Designing a minibinder against a HicB-like antitoxin

The target is a Bacteroidota protein containing a HicB-like antitoxin domain, and the sequence here may be only part of the full protein. Its binding site spans several strands, nearby loops and an acidic helix.

Target sequence: MKTLKIVIERSEDMFSAYAENAEGIYGGGDTVEEAKQSILDAIAIITEEFTPDNIPSILKGRYDIVYHFDAESFLNYYKGIFTNAALEKITGINQRQLQHYSSGLKKPRQPQLKKIEDGLHRLAAELQAVELV

Starting binder, 65 residues with two helices at the interface: DMSFREQLLLIYRQYKRMADFLREQLRAASSDDPERRERLERKIEKIEKFIEKIRKRLEAADDDD

Every structure and binding effect here is predicted by computer, not measured. Each round makes swaps in the parent sequence, the best design so far. Residues belong to the binder unless assigned to the target.

Problem 1. Is the L10G/R57E variant predicted to bind worse than the parent sequence?

Solution. Yes, worse, and its placement is uncertain. In the parent, L10 on helix 1 touches target Y26, while R57 on helix 2 rests on target M14 and forms a salt bridge with target D30. Glycine may loosen the helix and glutamate may repel D30, but we cannot separate the two.

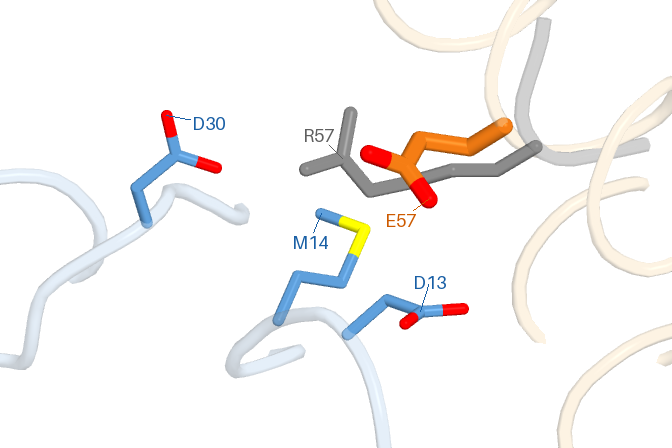
R57E near target D13, M14 and D30, with the old side chain gray, the new one orange and target residues blue. Here and below, any dashes link polar atoms that lie close in one sampled model; some don't hold up in repeat predictions, and the text doesn't count them.

Problem 2. True or false: L22F/F50Y is predicted to bind less tightly than the parent sequence.

Solution. True, much less tightly, with no dependable pose. L22 on helix 1 normally meets target I45 and E49, and F50 on helix 2 lies over target G27 and G28. Both replacements are larger, so either might crowd the interface.

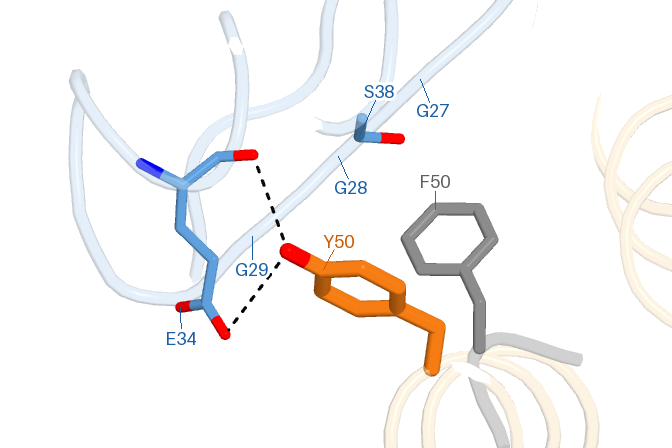
F50Y near target G27, G28, G29, E34 and S38.

Problem 3. What does K46F/F50W do to predicted affinity?

Solution. It lowers it sharply, and the binder cannot be placed reliably. Phenylalanine cannot keep the salt bridge from K46, on helix 2, to target D41. Tryptophan may also be too broad for the space over the target's glycines.

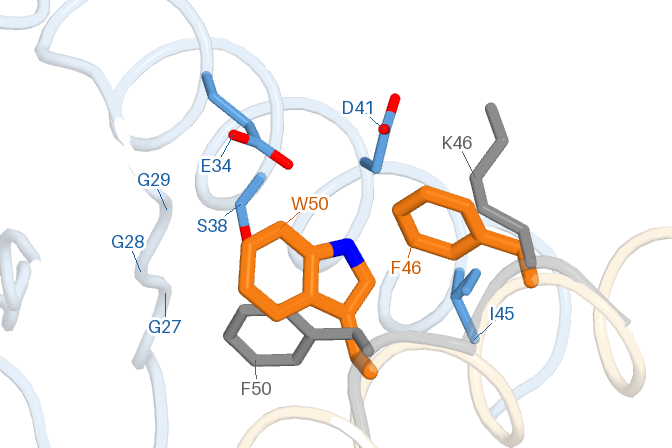
F50W and K46F near target G27, G28, S38, D41 and I45.

Problem 4. Does I54L give the target a stronger predicted partner than the parent sequence?

Solution. No, an equivalent one. Both isomers touch target M14 from helix 2, so branching seems to matter little here. We keep the starting design.

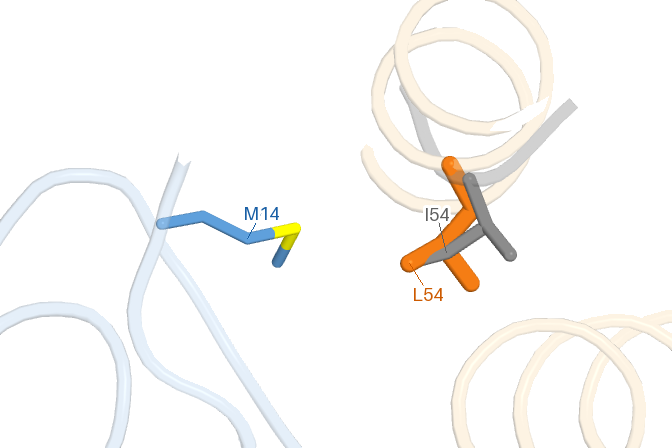
I54L beside target M14.

Problem 5. What is the net effect of Q7M/K53F on predicted binding?

Solution. A net gain. On helix 1, Q7 hydrogen-bonds to target E9 and S16, whereas M7 lies against target Y18 and Y26. On helix 2, K53 forms salt bridges with target D30 and E34, whereas F53 covers target M14, G29 and D30. Y15 also loses a hydrogen bond to the backbone of target S38.

Burying nonpolar surface plausibly outweighs polar bonds that compete with water, though neither swap can be credited alone. Both enter the parent sequence.

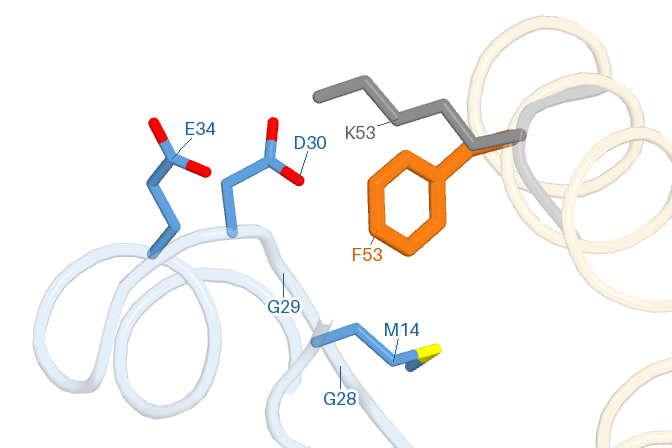
K53F near target M14, G28, G29, D30 and E34.

Problem 6. Is Q14I predicted to bind worse than the parent sequence?

Solution. No, they are comparable. Q14 on helix 1 touches target G24 and Y26 and hydrogen-bonds to the G24 backbone. Isoleucine keeps only the Y26 contact, so that bond appears dispensable. Q14 stays.

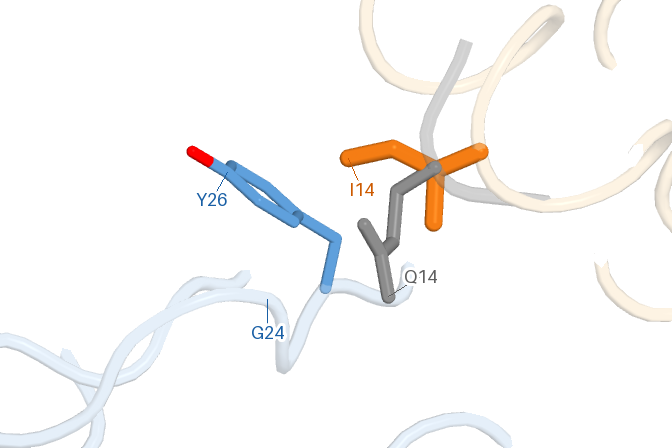
Q14I beside target G24 and Y26.

Problem 7. True or false: M18A is predicted to bind less tightly than the parent sequence.

Solution. True, by a wide margin, and no convincing complex emerges. M18 reaches from helix 1 to target A42, I45 and F50. Alanine is probably too short to fill this hydrophobic patch.

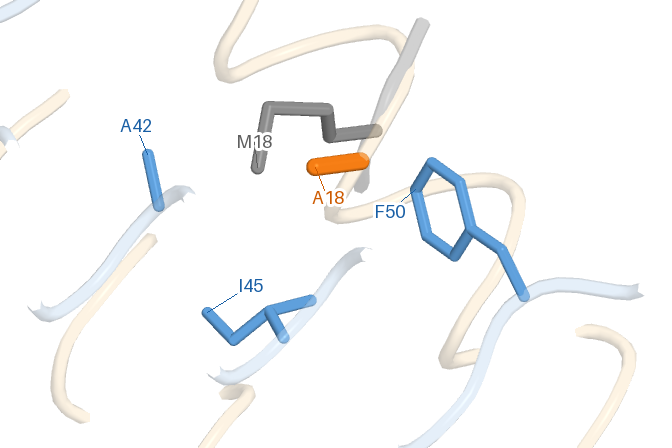
M18A near target A42, I45 and F50.

Problem 8. What does F21Y do to predicted affinity?

Solution. It leaves it about unchanged. Either ring on helix 1 meets target F50. Tyrosine adds a hydrogen bond to the backbone of target T51, which may only replace bonds to water. F21 stays.

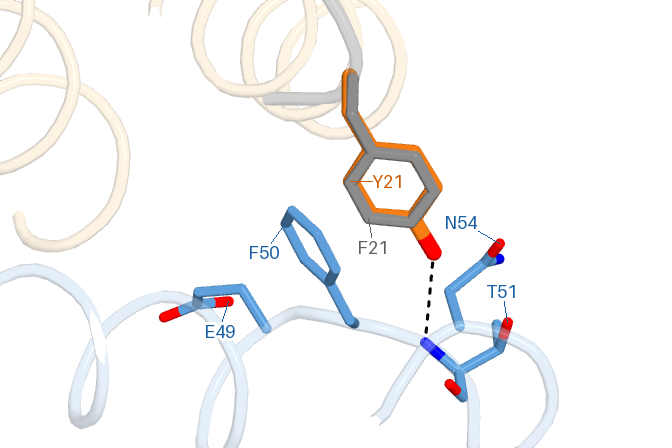
F21Y near target E49, F50, T51 and N54.

Problem 9. Does Y15W/L22K give the target a stronger predicted partner?

Solution. No, a far weaker one, with no trustworthy pose. In the parent, Y15 on helix 1 touches target Y26 and hydrogen-bonds to its backbone, while L22 meets target I45 and E49. One swap enlarges a ring and the other puts a charge in place of a hydrocarbon. This round alone cannot say which matters.

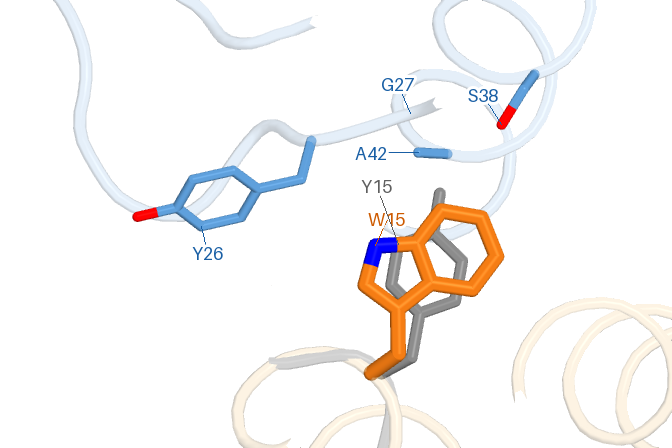
Y15W, laid onto the earlier design's pose, near target Y26, G27, S38 and A42.

Problem 10. What is the net effect of F4L/K43E on predicted binding?

Solution. A large net loss, leaving the pose in doubt. F4 on helix 1 normally touches target S11 and M14. K43 on helix 2 lies along target I45 and forms salt bridges with target E48 and E49. Charge repulsion is a likely cause, though the smaller side chain at position 4 may contribute.

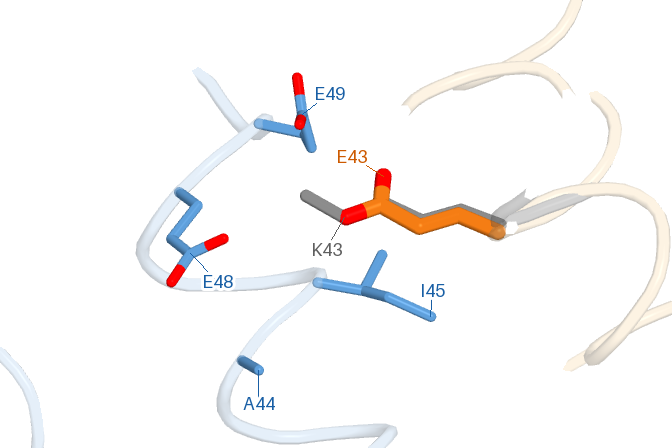
K43E near target A44, I45, E48 and E49.

Problem 11. Is I47H predicted to bind worse than the parent sequence?

Solution. Yes, far worse, without a credible placement. I47 on helix 2 presses against target I45, and a flat, polar ring is presumably a poor substitute against that hydrocarbon.

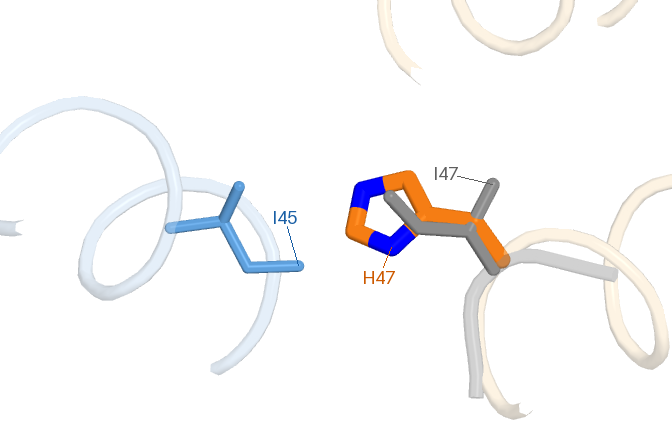
I47H, laid onto the earlier design's pose, beside target I45.

Problem 12. True or false: K43L is predicted to bind less tightly than the parent sequence.

Solution. True, much less tightly. Leucine still touches target I45 but loses both salt bridges, and L40 leaves target E49. New hydrogen bonds from Y15 to target S38 and a bridge from R39 to target E48 do not compensate. Together with round 10, this suggests that position 43 needs its positive charge.

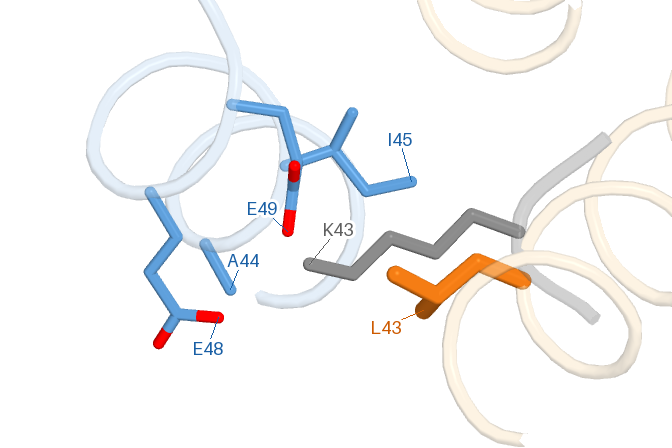
K43L near target A44, I45, E48 and E49.

Problem 13. What does F50L do to predicted affinity?

Solution. It lowers it greatly. Leucine touches target S38 but no longer covers target G27 and G28. Glycines leave the backbone exposed, and a flat ring probably fits there best. Tyrosine and tryptophan appear only in paired swaps, but those losses are consistent with a space sized for phenylalanine.

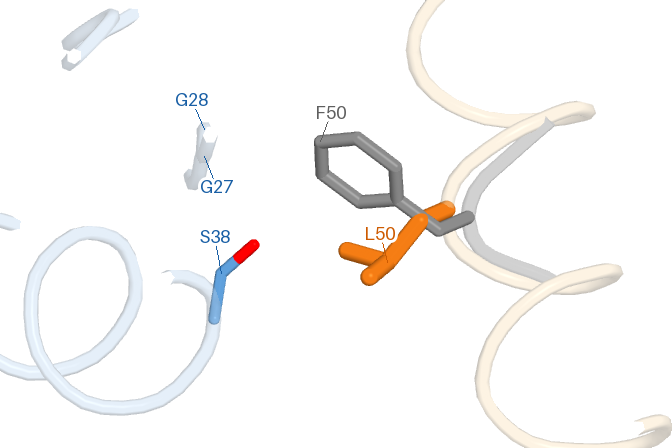
F50L near target G27, G28 and S38.

Problem 14. Does L22R/R39A give the target a stronger predicted partner?

Solution. No, a much weaker one, whose position is unresolved. Arginine brings a charge to where L22 meets target I45 and E49, and alanine removes the salt bridge from R39, on helix 2, to target E49. Either could be costly.

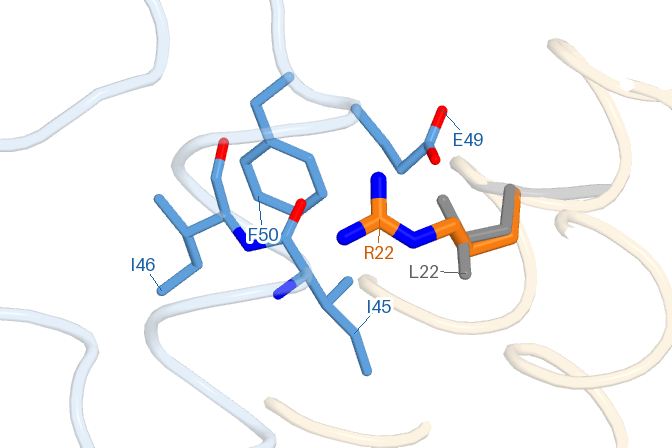
L22R, laid onto the earlier design's pose, near target I45, I46, E49 and F50.

Problem 15. What is the net effect of Y15W on predicted binding?

Solution. A net gain. Tryptophan keeps the hydrogen bond to the backbone of target Y26, but its ring now rests on target S38 and A42 instead of Y26. M18 shifts from target I45 to I46, L22 gains target F50, and the binder's F50 gains target S38. The larger ring seems to fill the space between the target's strand and helix more fully.

Y15W enters the parent sequence. It also points to L22K as the likely source of the loss in round 9.

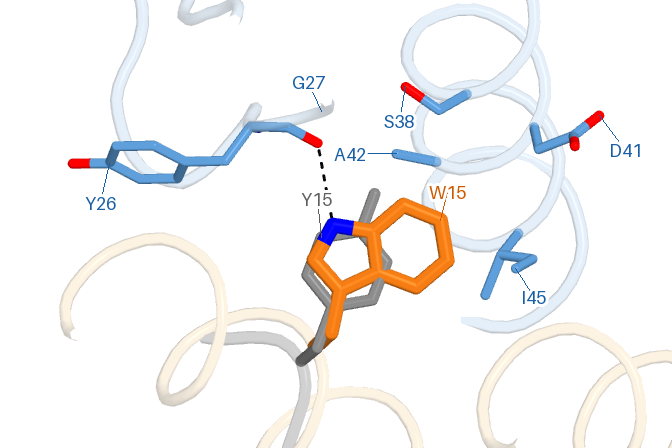
Y15W near target Y26, G27, S38, D41, A42 and I45.

Problem 16. Is F21V predicted to bind worse than the parent sequence?

Solution. No, they are comparable. Valine still reaches target F50, while neighboring contacts rearrange and R36 gains a salt bridge to target E49. A ring appears unnecessary here, but with no gain we keep F21.

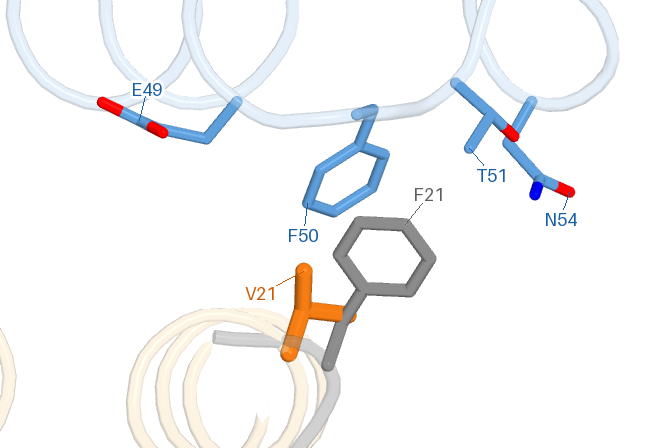
F21V near target E49, F50, T51 and N54.

Problem 17. True or false: F53Y is predicted to bind less tightly than the parent sequence.

Solution. False; modelled binding is roughly equal. Tyrosine stays on target G29 and D30 and hydrogen-bonds to the D30 side chain and backbone, but leaves target M14. R57 gains a salt bridge to target D13, while D64 approaches the like-charged target E12. These changes may cancel, and F53 stays.

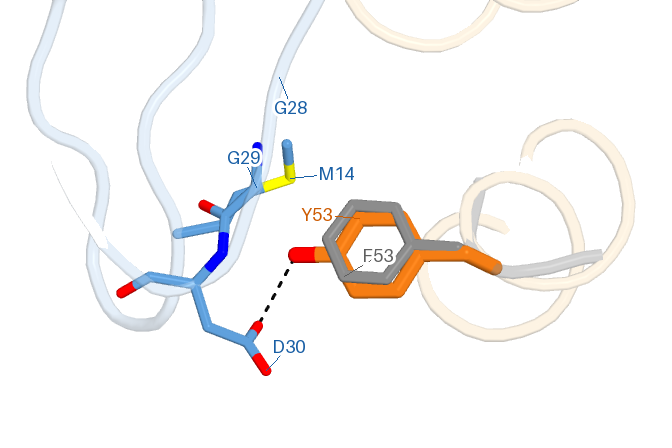
F53Y near target M14, G28, G29 and D30.

Problem 18. What does L10N do to predicted affinity?

Solution. It leaves it essentially unchanged. Asparagine touches target Y26 as leucine does, so this position apparently need not be hydrophobic. That hints at R57E in round 1, although glycine could do harm that asparagine does not. L10 stays.

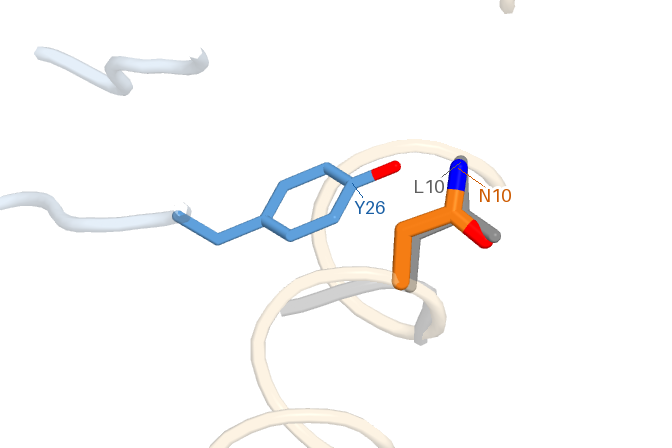
L10N beside target Y26.

Problem 19. Does M18E/L40N give the target a stronger predicted partner?

Solution. No, a far weaker one, in a different pose. M18 contacts target A42, I46 and F50, whereas glutamate keeps only F50 and hydrogen-bonds to target T51 and N54. On helix 2, L40 touches target E49, whereas asparagine finds no stable partner. As in round 7, leaving the hydrophobic patch unfilled is a plausible cause, but L40N may share the blame.

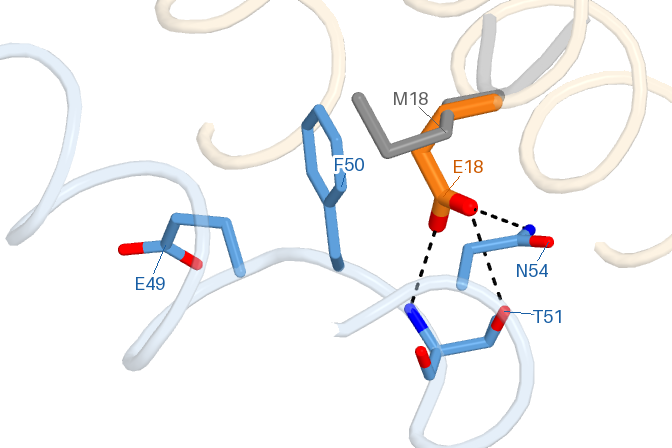
M18E near target E49, F50, T51 and N54, with the old binder laid onto the new pose.

The best design overall is Q7M/Y15W/K53F. It is predicted to bind far better than the starting design, and its interface is modelled with confidence.

Final sequence: DMSFREMLLLIYRQWKRMADFLREQLRAASSDDPERRERLERKIEKIEKFIEFIRKRLEAADDDD

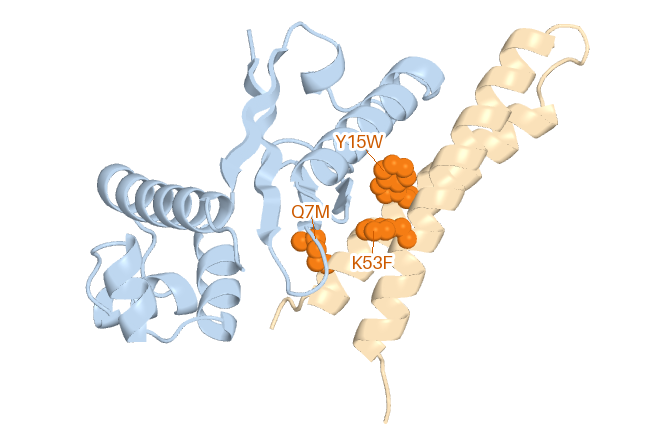
The final complex, with the target pale blue, the binder pale orange and side chains that differ from the start as orange spheres.

So what does this target want? The predictions favor a closely fitted hydrophobic center: W15 against target S38 and A42, M18 in the patch around target A42, I46 and F50, I47 on target I45, and the binder's F50 over target G27 and G28. They favor M7 and F53 as a pair, extending nonpolar cover across the strands, and a positive K43 facing target E48 and E49. Paired swaps suggest, less firmly, keeping L22 and the salt bridges from R39, K46 and R57.

Positions 10, 14, 21 and 54 tolerate the single swaps tried, and extra hydrogen bonds from tyrosine at 21 or 53 bring no predicted gain. The predictions argue against shrinking M18, making position 47 polar, replacing the ring at 50, removing the charge at 43 and, probably, putting a charge at 18 or 22.